How does a small protein grip a surface where oily side chains lie right beside charged ones? It has to cover the hydrocarbon without stranding a charge away from water. Our target, a bacterial HMA domain-containing protein, poses that problem with helices bearing leucines, isoleucines and aromatic rings, bordered by aspartates and glutamates.

The target sequence is: MGIIEVDIFSEDVDSPEHDVAASFKDLLEEVAEQYKCHLTHFDVQRGMVSFSFDDDELTAKILKILRTGEGDISKSPE

We start from an 84-residue minibinder that meets it with two helices: SRKRRLVRAAVRFAEKMVEHMRENGEEVEFEIEAEVDEENEEIEIEMKVKAKGKNRKRVIAKLIIIRGLLILIKIIIQKRKNNQ

This is the structural model for those sequences.
């Protein structure tokens, strides 16, 4: 079991009810439904989103995708 | 359909995220096109993204997260078709 944390919004987004955060939550709930599991945690604090699913395989897939993307840009000065 | 709902949620989030970045002063060029072929249960998502300006690294990181989620959605849809 794991909680996924991503720093993707500005610091003035600190509620799950903020427009962009609510849209992200809606997407995560739809992903969970398609994978036949549940979104068991979703919180937003100062732009940091934390969430979890009750399926470890989906969680691992998301973490792998996020880490691959971060690795691709770690060297680029752009 | 379920696939259509998932694609709609993904597109809506991507558009909201770009709007959010622009409201925070990020210069982002963004285009997204998504088509759902319900007869073949296939999804085509094309996303063109270009980041400009002084916070380019942070914008690129956020766009990579969005791109990764779109890739995950395509994988989930293709696997569900095979499992039926």
């Amino acid at each position: 079991m794991g909680i996924i944390e991503v720093d993707i919004f500005s610091e003035d987004v600190d509620s799950p009810e903020h427009d962009v955060a609510a849209s992200f939550k809606d997407l995560l709930e739809e992903v969970a439904e398609q994978y036949k599991c549940h979104l068991t945690h979703f919180d937003v604090q100062r732009g940091m989103v934390s969430f979890s699913f009750d399926d470890d395989e989906l969680t691992a897939k998301i973490l792998k995708i996020l880490r691959t993307g971060e690795g691709d840009i770690s060297k680029s000065p752009e | 359909s379920r696939k259509r709902r998932l694609v709609r949620a993904a597109v809506r989030f991507a558009e909201k995220m770009v709007e959010h970045m622009r409201e925070n002063g990020e210069e982002v060029e963004f285009e997204i096109e998504a088509e759902v072929d319900e007869e073949n249960e296939e999804i085509e998502i094309e996303m063109k993204v270009k980041a400009k300006g002084k916070n380019r690294k942070r914008v690129i990181a956020k766009l990579i997260i969005i791109r990764g989620l779109l890739i995950l959605i395509k994988i989930i849809i293709q696997k569900r078709k095979n499992n039926q």

All structures and binding effects here are computed predictions; none has been measured. Each design is made from, and compared with, the best so far, which we call the reference.

We begin with two binder edits: lysine 16 to arginine and isoleucine 76 to tryptophan. Lys16, on the first helix, forms a salt bridge with target Asp19; Ile76, on the second, rests against target Tyr35. Predicted binding is essentially unchanged, so the reference stays. Arginine preserves the bridge, while tryptophan also reaches target Leu58, Lys61 and Ile62. Binder Leu72 loses target Leu58, perhaps offsetting that gain.

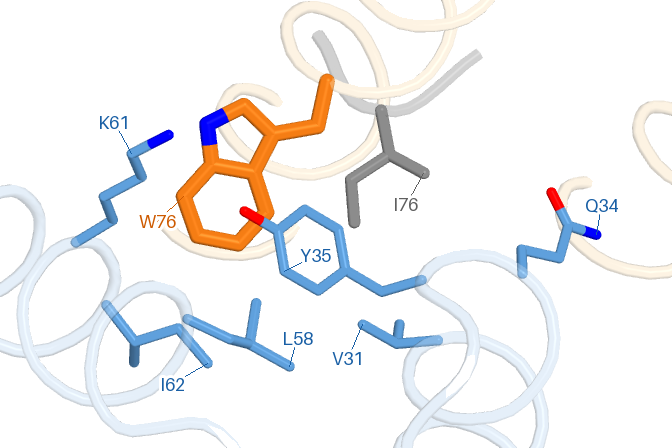
Isoleucine 76 to tryptophan near target Tyr35, Leu58 and Ile62, with the old side chain gray, the new orange and target residues blue. Dashes in these pictures mark polar contacts in a single prediction; the description keeps to bonds found in a majority of the models.

Next come histidine 20 to serine, isoleucine 64 to arginine and isoleucine 71 to arginine. His20 touches target Phe9 and Val20 and hydrogen-bonds to the Ser10 backbone; Ile64 meets target Gly69; Ile71 has no steady partner. The modelled interface improves, and this becomes the reference. The new residues make little contact, although binder Phe13 and Met17 gain target Val20. Arginine may suit exposed positions better, but the contacts offer no clear explanation.

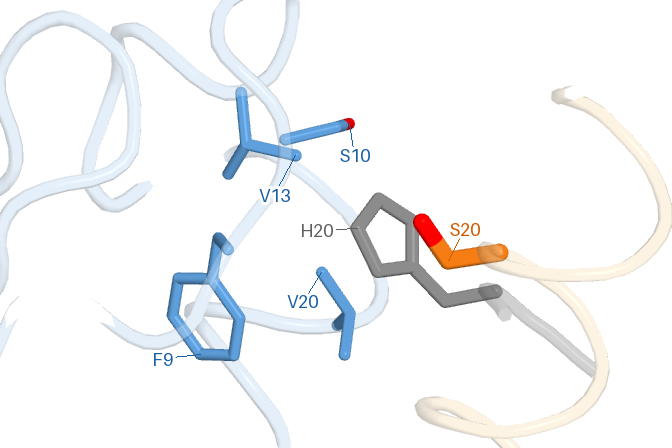
Histidine 20 to serine, beside target Phe9, Ser10, Val13 and Val20.

Now we try lysine 16 to tyrosine, alanine 61 to methionine and isoleucine 76 to valine. Lys16 pairs with target Asp19, Ala61 lacks a partner, and Ile76 touches target Gln34 and Tyr35. Predicted binding is severely impaired. No reliable pose emerges, so blaming the lost positive charge would be a guess.

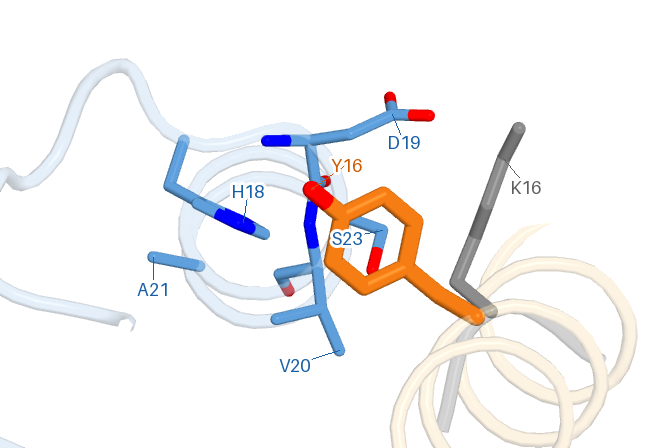
Lysine 16 to tyrosine, overlaid on the earlier pose near target Asp19, Val20 and Ser23.

Consider lysine 62 to isoleucine with arginine 64 to alanine. Both old residues skim target loops, the lysine at Ile8 through Ser10, the arginine at Gly69. The modelled interface deteriorates. The new isoleucine settles against target Ile8 and the alanine makes only glancing contact. Binder Phe13 loses target Val20 and binder Ile76 loses target Gln34, but other contacts form, leaving the cause unclear.

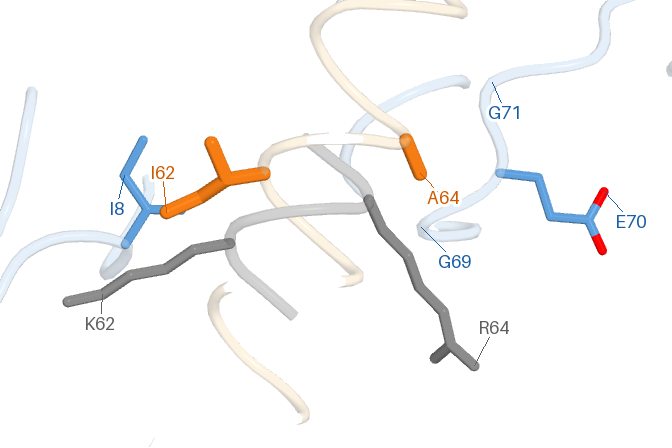
Lysine 62 to isoleucine and arginine 64 to alanine near target Ile8 and Gly69, with the old binder superimposed.

Another design combines phenylalanine 13 to methionine, lysine 16 to arginine and asparagine 24 to aspartate. Phe13 sits among target Phe9, Val20, Ser23, Phe24 and Leu27; Lys16 bridges to target Asp19; Asn24 hydrogen-bonds to target Ser10. Together, the edits greatly impair predicted binding. The pose shifts: methionine misses target Leu27, arginine turns to target Asp12, and aspartate holds nothing steadily. Binder Arg5 also loses its salt bridges, suggesting that several anchors slip together.

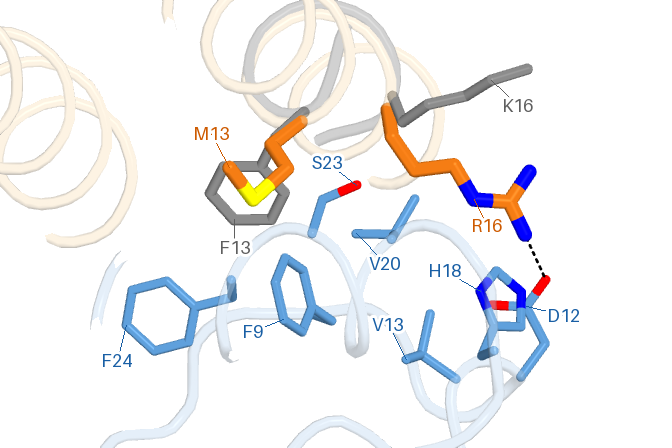
Phenylalanine 13 to methionine and lysine 16 to arginine near target Asp12 and Phe24, with the old binder superimposed.

What about asparagine 24 to serine and leucine 69 to phenylalanine? Asn24 bonds to target Ser10, while Leu69 grazes target Phe24 and Leu27. The modelled interface holds level, and we keep the reference. The ring contacts target Phe24, Leu28, Ile62 and Leu66, but serine scarcely reaches target Ser10. Added packing may balance a lost hydrogen bond.

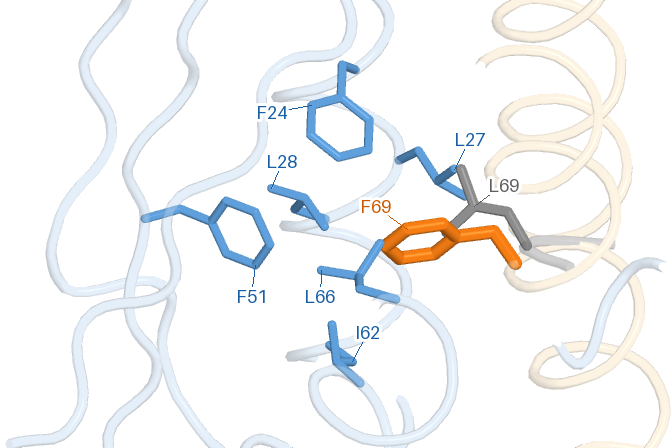
Leucine 69 to phenylalanine, among target Phe24, Leu28, Ile62 and Leu66.

We turn to phenylalanine 13 to serine and lysine 62 to tyrosine. Phe13 occupies the patch around target Phe24; Lys62 brushes the target's Ile8 loop. Binding is predicted to suffer. In a shifted pose, serine retains only target Ser23, while tyrosine meets target Ile8, Phe9 and Phe24. A ring supplied from the other helix apparently cannot replace the original.

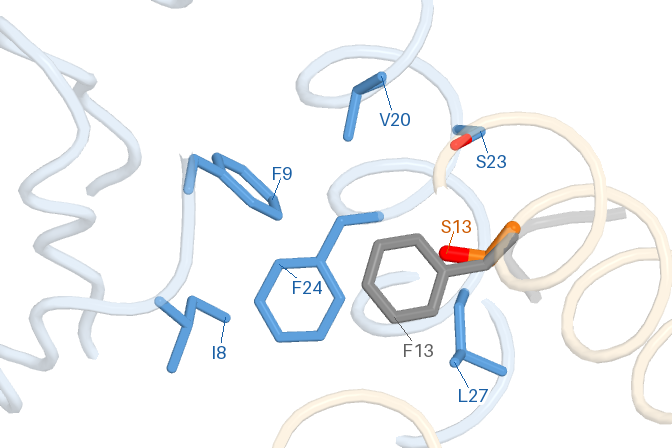
Phenylalanine 13 to serine, facing target Phe9, Ser23, Phe24 and Leu27.

Take alanine 10 to leucine, arginine 64 to tyrosine and leucine 69 to methionine. The old residues lightly touch the target: alanine at Leu27, arginine at Gly69, leucine at Phe24 and Leu27. Predicted binding hardly moves, and the edits are dropped. Each replacement packs more fully against the same partners, while binder Phe13 loses target Val20. Extra contact need not mean a better interface.

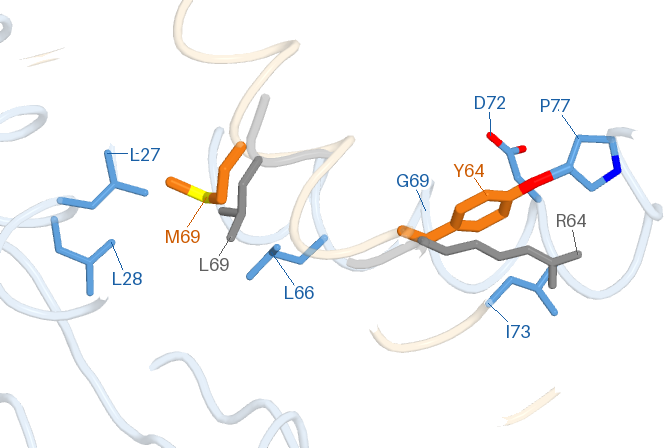
Arginine 64 to tyrosine and leucine 69 to methionine, near target Leu27, Leu66 and Gly69.

The next edits are arginine 5 to tyrosine and asparagine 24 to lysine. Arg5 forms salt bridges with target Glu30 and Glu33, and Asn24 bonds to target Ser10. Here the modelled interface deteriorates. Tyrosine merely brushes target Glu30, and lysine trades the hydrogen bond for a bridge to target Asp12, probably too little compensation for the lost pairings.

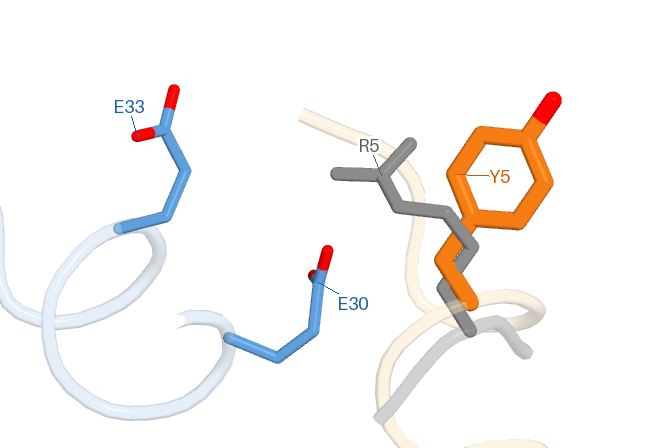
Arginine 5 to tyrosine, opposite target Glu30 and Glu33.

Now come lysine 16 to glutamate, isoleucine 65 to leucine and isoleucine 76 to methionine. Lys16 pairs with target Asp19, binder Ile65 grazes target Ile8, and Ile76 lies against target Gln34 and Tyr35. The modelled interface deteriorates sharply. Leucine packs against target Ile8 and Leu66, and methionine adds target Val31, but glutamate puts a negative charge beside target Asp19. Turning attraction into repulsion is the likeliest cause, though it is not tested alone.

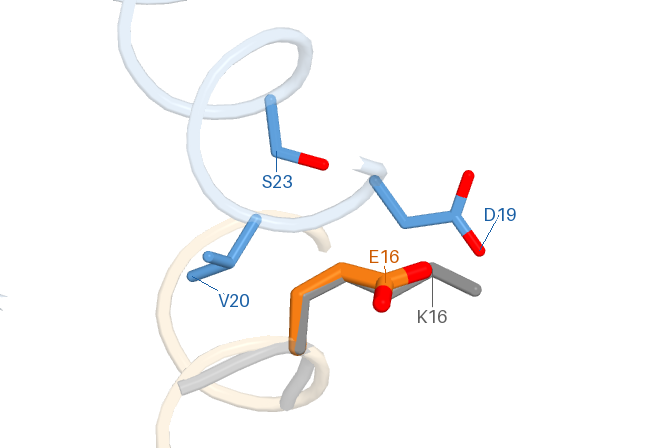
Lysine 16 to glutamate, beside target Asp19, Val20 and Ser23.

We then try lysine 3 to proline and leucine 72 to phenylalanine. Lys3, at the start of the first helix, skims target Gln34; Leu72, on the second, touches target Ile65. These edits improve predicted binding, and both enter the reference. Proline makes no steady contact, whereas the ring reaches target Tyr35, Leu58, Lys61, Ile62 and Ile65. Filling this largely hydrophobic pocket plausibly explains the gain, although proline may contribute.

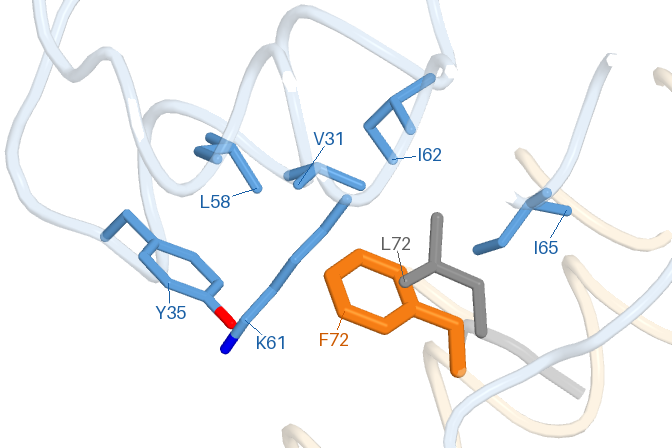
Leucine 72 to phenylalanine, among target Tyr35, Leu58, Lys61, Ile62 and Ile65.

On the second helix, we edit leucine 63 to isoleucine, isoleucine 65 to threonine and arginine 67 to threonine. Only binder Ile65 has a steady partner, target Leu66. Predicted binding is badly impaired. The pose moves, and binder Thr67 hydrogen-bonds to target Asp72 and Ile73, but Thr65 loses contact and binder Phe72 leaves target Tyr35. A small polar residue at binder position 65 may remove a hydrophobic support.

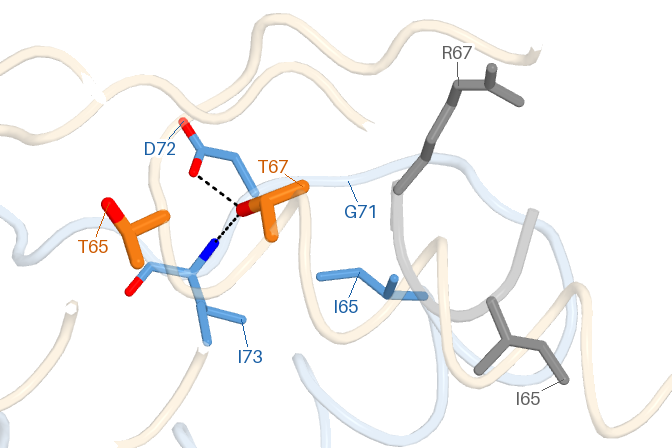
Isoleucine 65 to threonine and arginine 67 to threonine near target Ile65, Asp72 and Ile73, with the old binder superimposed.

Suppose we reverse two earlier edits, with arginine 64 to isoleucine and arginine 71 to isoleucine. Arg64 brushes target Gly69, and Arg71 rests on target Gly71. The modelled interface is much the same, so the arginines stay. The isoleucines pack against that same target loop, which seems to accept either chemistry. This hints that binder Ser20 mattered in the earlier gain, though the background has since changed.

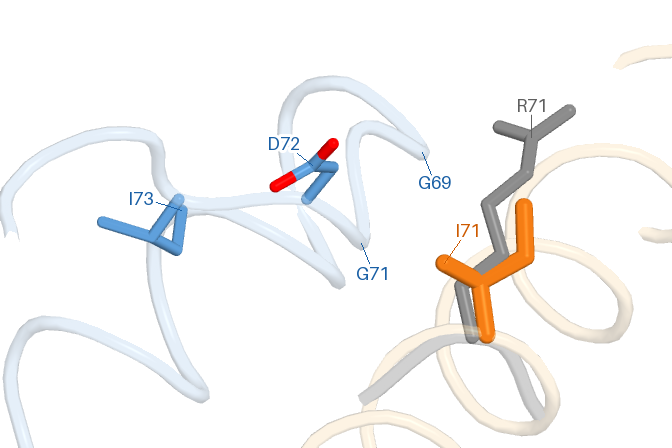
Arginine 71 to isoleucine, alongside target Gly69, Gly71 and Asp72.

Next are glycine 68 to isoleucine, phenylalanine 72 to tyrosine and isoleucine 76 to glutamine. Gly68 skims target Ile65 and the following loop, Phe72 fills its pocket, and Ile76 covers target Val31, Gln34 and Tyr35. A large deterioration of the modelled interface follows. The new isoleucine meets target Ile65 and Gly69, but tyrosine loses target Tyr35 and glutamine hardly touches it. Polar groups may be costly on this oily patch, as may the added bulk at position 68.

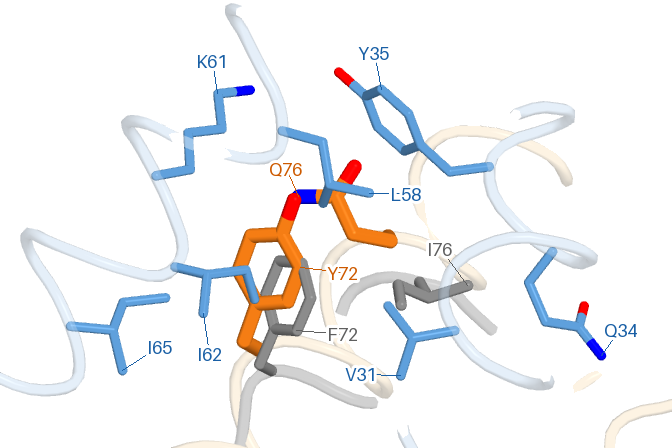
Phenylalanine 72 to tyrosine and isoleucine 76 to glutamine, near target Val31, Tyr35 and Leu58.

We pair arginine 5 to lysine with phenylalanine 13 to leucine. Arg5 bridges target Glu30 and Glu33, and Phe13 spans the patch between target Phe9 and Leu27. The pair impairs predicted binding. Lysine touches target Glu30 without either bridge, and leucine misses target Val20 and Leu27. Each keeps its chemical class but seems to lack the reach.

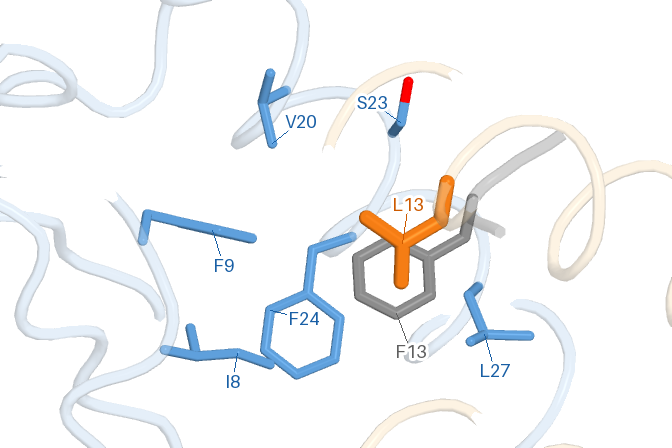
Phenylalanine 13 to leucine, facing target Phe9, Val20, Phe24 and Leu27.

Phenylalanine 13 to leucine appears again, now with arginine 12 to lysine. Phe13 starts on the same patch, and Arg12 forms a salt bridge with target Asp26. The modelled interface deteriorates here too. Lysine loses the bridge, and leucine again misses target Val20 and Leu27. The shared edit points to the ring's importance, but both designs also sacrifice salt bridges.

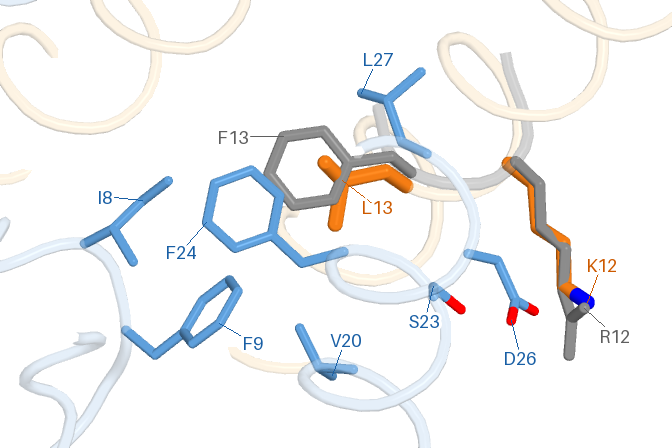
Phenylalanine 13 to leucine and arginine 12 to lysine, near target Phe24, Asp26 and Leu27.

Now take glutamate 41 to leucine, valine 49 to alanine and isoleucine 75 to glycine. The first two sit on a binder strand without steady target contact; Ile75, on the second helix, touches target Asp72. Predicted binding improves, and all three edits are kept. None of the new residues holds the target, but its Val31 switches from binder Ile76 to Phe72, and binder Lys79 no longer lies near the like charge of target Lys61. The helix may settle more comfortably, though no single edit can claim the credit.

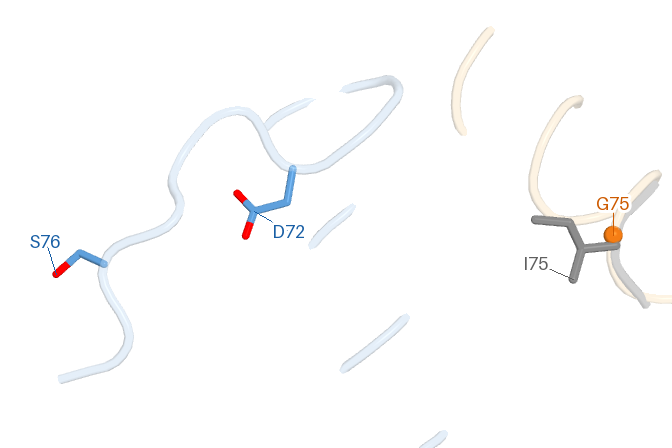
Isoleucine 75 to glycine, near target Asp72 and Ser76.

That design is the best overall, with predicted binding far better than at the start. It carries Pro3, Ser20, Leu41, Ala49, Arg64, Arg71, Phe72 and Gly75.

Its sequence is: SRPRRLVRAAVRFAEKMVESMRENGEEVEFEIEAEVDEENLEIEIEMKAKAKGKNRKRVIAKLRIIRGLLRFIKGIIQKRKNNQ

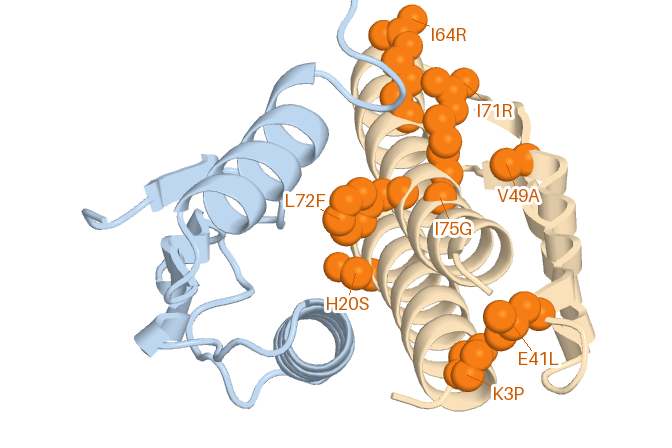
The final complex, with the target pale blue, the binder pale orange and side chains that differ from the start as orange spheres.

So what does this target want? The predictions favor two phenylalanines on the binder: Phe13 against target Phe9, Phe24 and Leu27, and Phe72 in the pocket around target Tyr35, Leu58 and Ile62. Hydrophobic residues at binder positions 6, 17, 65, 69 and 76 support them. At the rim, they favor Arg5 facing target Glu30, Lys16 facing target Asp19, and Asn24 bonding to target Ser10, while binder positions 64 and 71 are more permissive.

Because the edits come in groups, the warnings remain inferences: avoid shrinking binder residue 13, placing an acid at 16, giving up the arginine salt bridges, or adding polar groups at 65, 72 and 76. In these models, extra bulk seems to pay when it fills a pocket and leaves the existing anchors in place.